The target is the Rap1a immunity protein domain-containing protein from Comamonas.

Target sequence: MRAFQGTAALLVALFCGPHLHAQQITGNELYQWLSEAKSSQAGITSDGQQTNIARGYVLGVTETLVSSKIICIPDGITRDQILDIMPMMLHAQPQLRHLNANRLVASALHDVFPCKPK

Starting nanobody, numbered sequentially along the chain: QVQLVESGGGLVQAGGSLRLSCTASGRTSSLVAVAWFRQAPGKERDRVSAIWRKYGTTWYHDSVKGRFTISRDNAKNTVYLQMNSLKPEDTAVYYCAAAEGGGGSSPEDYDYWGQGTQVTVSS

Here is the predicted structure of the unmutated complex.
């Protein structure tokens, strides 16, 4: 008689939590994923895929803001420097991390790279 | 309406250190970015480092990364350039510049300028 009492209970573990996080990007996810990108150990973990999604997200919002002339990125600023702004802002303002990431990116980049006043 | 005053330049042996200061006065709340430029004899002014008002954002030219550190003291309206491990090729007049926009790599992107301070690195 084999005693696999634990195995049957594990087959019913259904939950929705991971799907909820994958549907929305807030400052919490952005902070976690971009801060982990600075780790030398990013190559094998599942966080590597989320880090790349977060980087693409920030750069995509940035490109839209530049083309709409909402922000003005000076020459010489690299993509990595733009990406570094987000964890710095989110570290400084943890009370805002629950907000939608697109608005946080827009606010942070506008604060750093406003276009010259007319 | 903004004045910038540099200090801290001088003569130093290779491998030594200097700290430059740039103190702003006047309507400084309009400033978004401060940069250090340098100009060696016969060369154009090149941006060495920059600091933005928000979120600790900084930039360094590749030739000074790891050796120079830019920082800001908001209470004193002062930006610093700590220059370590100095080399003869760092010899130049160093200028502080400030912009009401995001700045840039070109001198034309900056609205206010200091008088410059000489840095000479002897071997």
């Amino acid at each position: 008689m084999r005693a696999f009492q634990g195995t049957a209970a594990l087959l019913v573990a259904l939950f929705c939590g991971p799907h909820l996080h994958a549907q929305q990007i807030t400052g919490n996810e952005l902070y976690q994923w971009l801060s982990e990108a600075k780790s030398s150990q990013a190559g094998i973990t599942s966080d590597g895929q989320q880090t790349n999604i977060a980087r693409g997200y920030v750069l995509g919002v940035t490109e839209t803001l530049v083309s709409s002339k909402i922000i003005c990125i000076p020459d010489g600023i690299t993509r990595d420097q733009i990406l570094d702004i987000m964890p710095m802002m989110l570290h400084a303002q943890p009370q805002l991390r629950h907000l939608n990431a697109n608005r946080l990116v827009a606010s942070a980049l506008h604060d750093v790279f406003p276009c010259k006043p007319k | 309406q903004v004045q910038l005053v540099e200090s801290g330049g001088g003569l130093v042996q290779a491998g030594g250190s200097l700290r430059l200061s740039c103190t702003a006065s006047g309507r400084t709340s309009s400033l978004v970015a401060v940069a250090w430029f340098r100009q060696a004899p016969g060369k154009e002014r090149d941006r060495v480092s920059a600091i933005w008002r928000k979120y600790g954002t900084t930039w360094y030219h590749d030739s000074v990364k790891g050796r120079f550190t830019i920082s800001r003291d908001n209470a004193k309206n002062t930006v610093y350039l700590q220059m370590n491990s100095l080399k003869p090729e760092d010899t130049a007049v160093y200028y502080c510049a400030a912009a009401e926009g995001g700045g840039g790599s070109s001198p034309e992107d900056y609205d206010y300028w200091g008088q410059g301070t000489q840095v000479t690195v002897s071997s």

All structures and binding outcomes here are computed predictions, not laboratory measurements.

The first variant is T58Q/G103I. The binder's T58, in CDR2, hydrogen-bonds through its backbone to target Q81, while G103, in CDR3, only grazes target P74. Versus the parent sequence, meaning the best design so far, T58Q/G103I is predicted to bind far worse. The variant has no reliably modelled position on the target. Isoleucine may crowd P74 or restrict the loop, but either replacement could be responsible, and neither is kept.

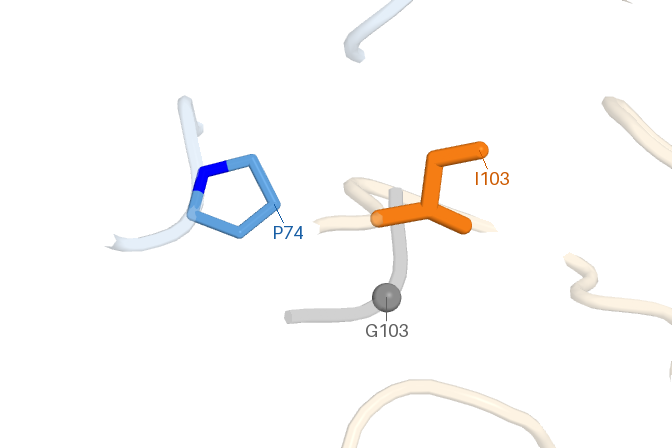
G103I beside target P74, with the old side chain in gray, the new one in orange and target residues in blue. Here and below, any dashes link polar atoms that lie close in one sampled model; some don't hold up in repeat predictions, and the text doesn't count them.

S105G removes a CDR3 hydroxyl where both side chain and backbone hydrogen-bond to target D75. Applied to this binder, it is predicted to be detrimental to binding. The complex can no longer be placed with confidence. Glycine gives up a donor suited to the carboxylate and loosens an already glycine-rich loop, which may explain the loss. S105 stays.

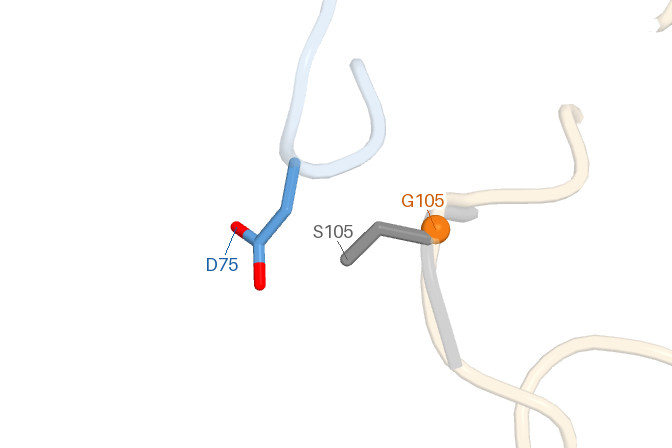
S105G next to target D75.

P107E replaces a CDR3 proline that has no consistent contact with the target. Assuming the binder acquires it, the complex is expected to be more stable. E107 makes no lasting contact either, but binder K54 gains a salt bridge to target D111, and binder E100 settles against target P117. The effect seems indirect, perhaps because removing proline's ring lets the loop adjust. P107E enters the parent sequence.

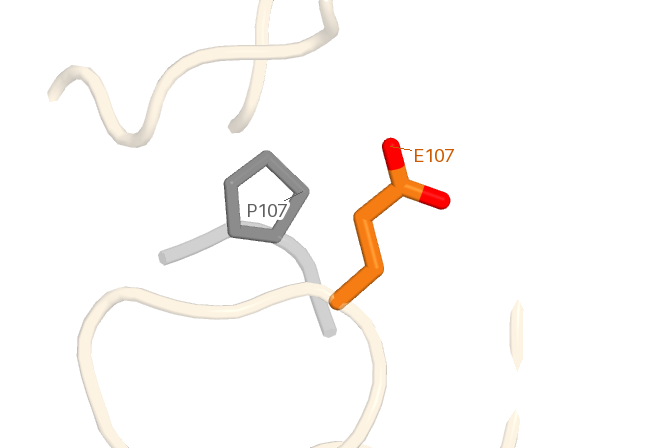
P107E, with no target residue near enough to draw.

G104Y puts an aromatic ring on a CDR3 glycine that brushes target P74. It pushes predicted binding sharply downward. No dependable binding arrangement emerges, so the reason is uncertain: the ring may not fit, or the loop may need backbone angles that glycine adopts most easily. G104 is retained.

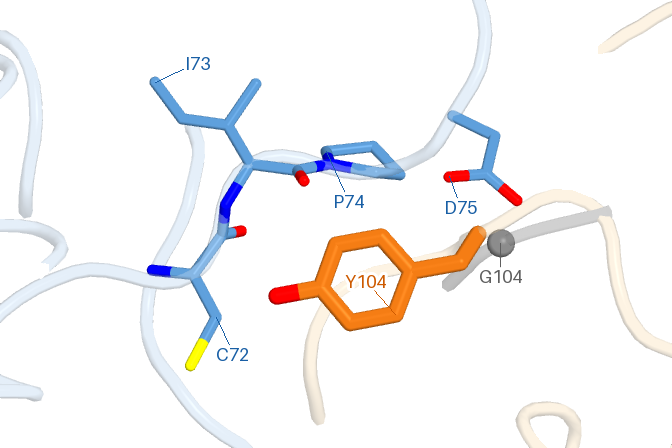
The G104Y variant laid onto the earlier design's pose, with target C72, I73, P74 and D75.

Y55A shortens a CDR2 tyrosine that rests against target I85, M88, M89 and V112. In silico, the variant's affinity declines steeply relative to the parent sequence. Its placement on the target becomes uncertain. A methyl group probably cannot cover the broad hydrophobic surface that these helical residues offer to a ring, and Y55 stays.

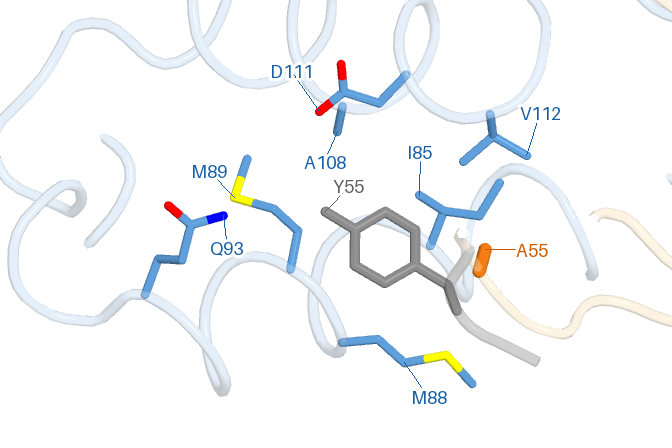
The Y55A variant laid onto the earlier design's pose, with target residues including I85, M88, M89 and V112.

G102N/G103S changes neighbouring CDR3 glycines. G102 forms a backbone-to-backbone hydrogen bond with target P114, and G103 lightly touches target P74. Versus the parent sequence, the pair is predicted to bind better. N102 preserves the bond to P114, lies against target C72 and K116, and hydrogen-bonds to the K116 backbone, while S103 still only skims P74. Elsewhere, binder K54 gains contact with target V112 and binder T57 with target Q81. A backbone hydrogen bond to K116 passes from binder E108 to D109, and binder E100 loses its packing against P117.

Asparagine's short amide suits the exposed backbone of a target loop, making it the more visible explanation, although no variant separates it from S103. Both replacements are carried forward.

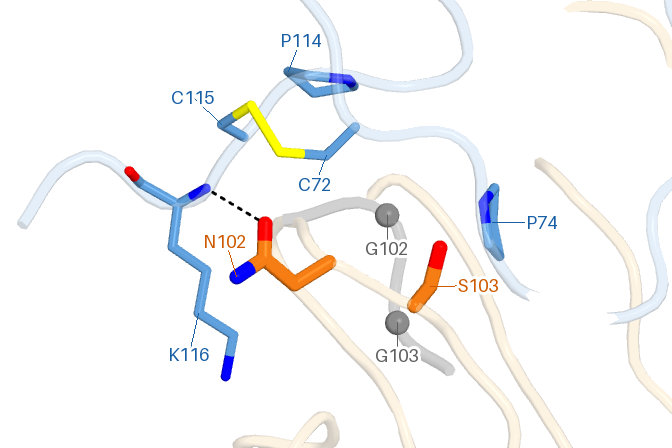
G102N/G103S with target C72, P74, P114, C115 and K116.

T57I swaps a hydroxyl-bearing CDR2 residue, currently leaning on target Q81, for a larger hydrocarbon. Applied to this binder, it is predicted to be beneficial. I57 nestles against target I85 and F113, and binder R53 now forms a salt bridge with target D111 and a hydrogen bond to its backbone. Isoleucine keeps threonine's branched shape while offering more nonpolar surface, which probably suits this patch and may seat CDR2 better. T57I joins the parent sequence.

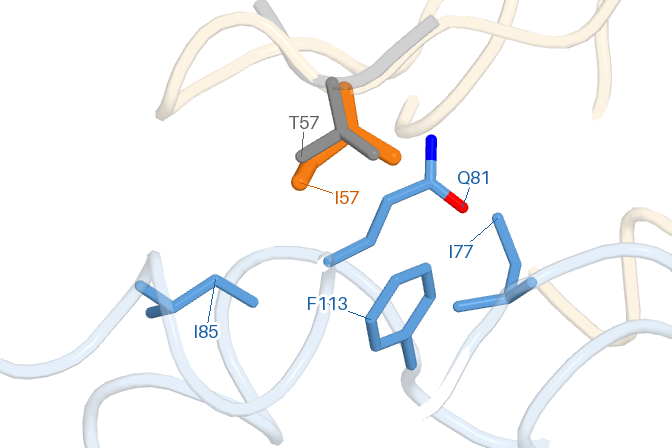
T57I among target I77, Q81, I85 and F113.

I57Q then places a polar amide at the position touching target I85 and F113. With this replacement, the complex is expected to be less stable. Q57 reaches target Q81 and I85 but leaves F113, and binder R53 loses its bonds to target D111. Polar threonine and glutamine both trail isoleucine, suggesting that hydrophobic contact with F113 matters. I57 remains.

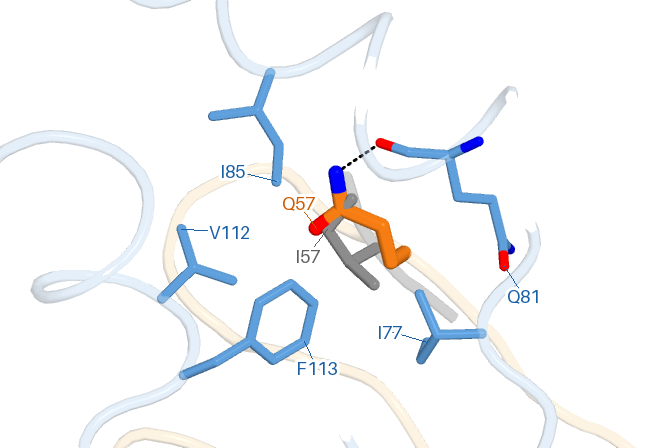
I57Q with target I77, Q81, I85, V112 and F113.

R53G deletes the CDR2 side chain that engages both the charge and the backbone of target D111. It drives predicted binding far downward. G53 merely brushes target V112. Arginine's guanidinium can pair with a carboxylate and donate hydrogen bonds at the same time, and losing both roles is the likely cost. R53 is kept.

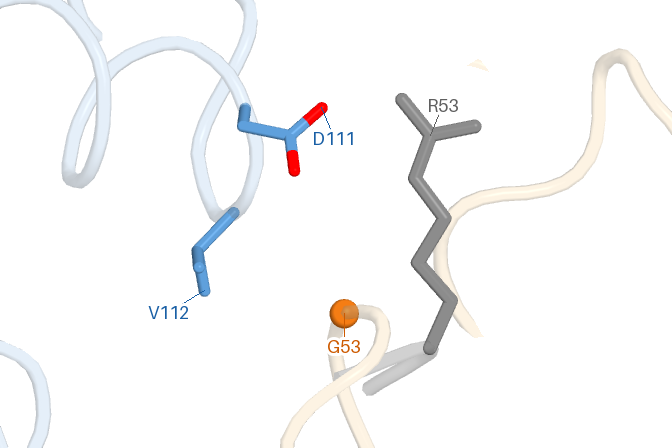
R53G near target D111 and V112.

R53K/W59L changes that same arginine, bonded to target D111, along with a CDR2 tryptophan lying against target G76. In silico, affinity falls relative to the parent sequence. K53 holds no stable contact, whereas L59 touches target G76 and I77. Binder N102 trades its side-chain contacts with target K116 for packing against P74 and F113 and a hydrogen bond to the V112 backbone. Positive charge alone may be insufficient at position 53, but the leucine could also contribute to the decline. Neither replacement is adopted.

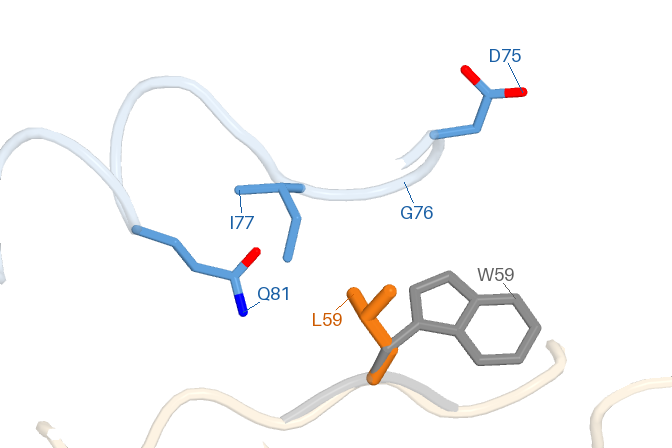
W59L with target D75, G76, I77 and Q81.

G101I adds a branched side chain to a CDR3 glycine in slight contact with target P114 and K116. Compared with the parent sequence, it is predicted to bind much worse. No trustworthy pose is found. Isoleucine may obstruct the approach of neighbouring N102 or strain the loop, and G101 stays.

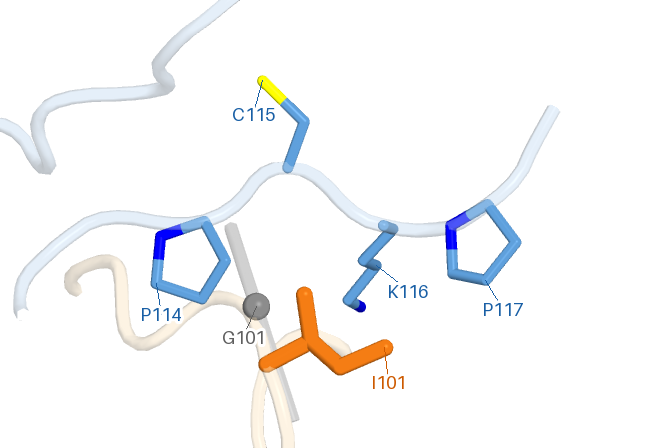
G101I beside target P114, C115, K116 and P117.

E100W/S103V makes both CDR3 positions more hydrophobic. E100 has only marginal contact with target P114, as does S103 with target P74. The pair is predicted to be strongly detrimental to binding. W100 meets target P117 and V103 still only grazes P74, but binder N102 loses its packing and hydrogen bond with target K116. The added bulk may displace the loop, though the two effects cannot be separated. The parent sequence is unchanged.

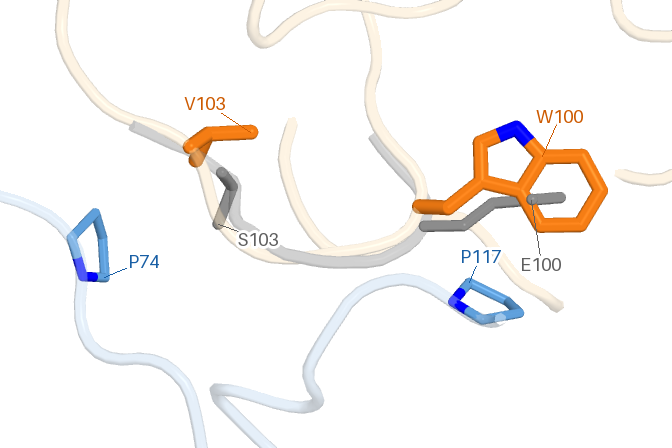
E100W/S103V with target P74 and P117.

Y55R introduces a long, charged side chain where the binder's tyrosine covers target I85, M88, M89 and V112. Should the binder acquire it, the modelled complex is much less stable. R55 still touches M88, M89 and V112 but misses I85. Binder R53 loses its bonds to target D111, and binder N102 its backbone bond to target P114. Taken with the alanine result, this suggests that the site needs a broad, uncharged surface, and that length alone does not suffice. Y55 is retained.

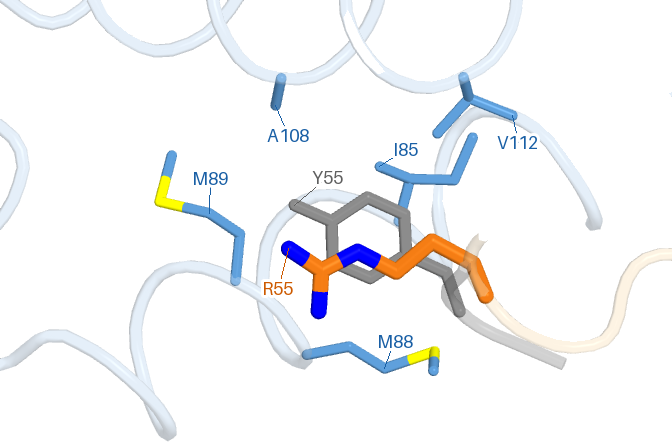
Y55R against target I85, M88, M89, A108 and V112.

G104Y is now tried in the updated parent sequence, where the glycine skims target P74 and D75. Here it pushes predicted binding steeply downward. Y104 makes only glancing contact with target V66, I73 and D75. Binder N102 leaves target K116, moves against P74 and F113, and gains a side-chain hydrogen bond to the P114 backbone. The ring appears to rearrange the loop while gaining little itself, consistent with its poor showing in the earlier background. G104 stays.

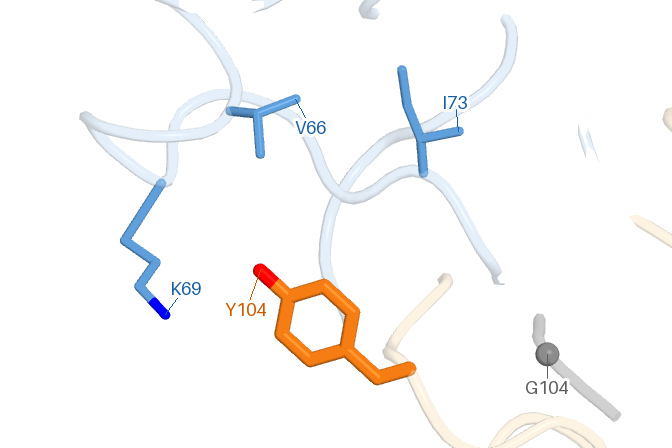
G104Y, with the old binder laid onto the new pose and target V66, K69 and I73 drawn.

S30D adds a negative charge at a CDR1 position with no persistent target contact. In silico, the variant's affinity is about on par with the parent sequence. D30 also stays clear of the target, which probably explains the indifference. The replacement is not carried forward.

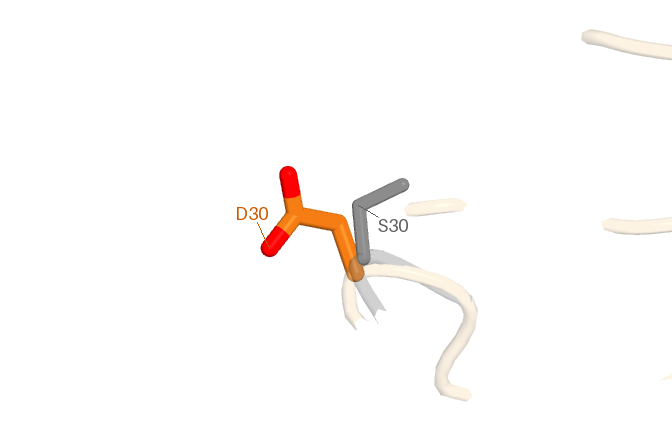
S30D, with no target residue close enough to show.

The best design combines T57I/G102N/G103S/P107E. It is predicted to bind far better than the starting nanobody, with a confidently modelled interface.

Final sequence: QVQLVESGGGLVQAGGSLRLSCTASGRTSSLVAVAWFRQAPGKERDRVSAIWRKYGITWYHDSVKGRFTISRDNAKNTVYLQMNSLKPEDTAVYYCAAAEGNSGSSEEDYDYWGQGTQVTVSS

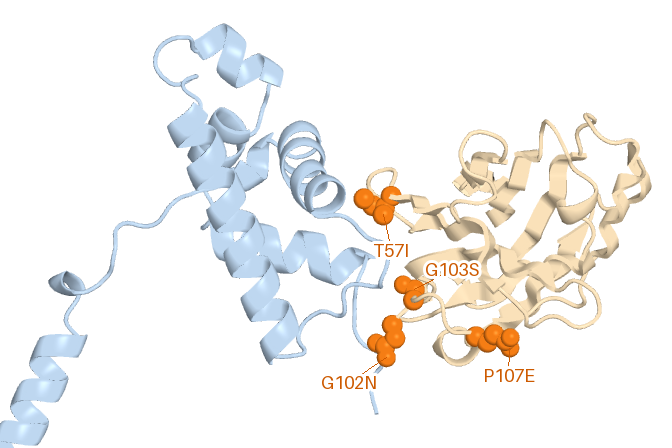
The final complex, with the target in pale blue, the binder in pale orange and side chains that differ from the start as orange spheres.

For this target, the predictions favor a hydrophobic CDR2 core with charged contacts beside it. Binder position 55 needs a broad ring such as tyrosine over target I85, M88, M89 and V112, and position 57 a nonpolar side chain such as isoleucine against I85 and F113. Binder W52, never varied, covers target P74, I77, V112 and F113. Arginine at binder position 53, supported by K54, suits target D111. Binder V32, T58 and W59 add contacts with target P114, Q81 and G76, respectively.

In CDR3, the predictions favor small or polar residues along the target's loops. Binder N102, selected together with S103, hydrogen-bonds to the backbone of target P114 and K116. The binder's D109 and its own D111 also hold target K116, through a backbone hydrogen bond and a salt bridge. Serine is preferred to glycine at binder position 105, at least in the starting design, and glutamate to proline at 107, apparently indirectly. The changes to avoid are bulk at binder positions 101 and 104, a small or charged residue at 55, a polar one at 57 and loss of the arginine at 53. Larger hydrophobic residues at 100 and 103 are also suspect, though they appear only in paired replacements.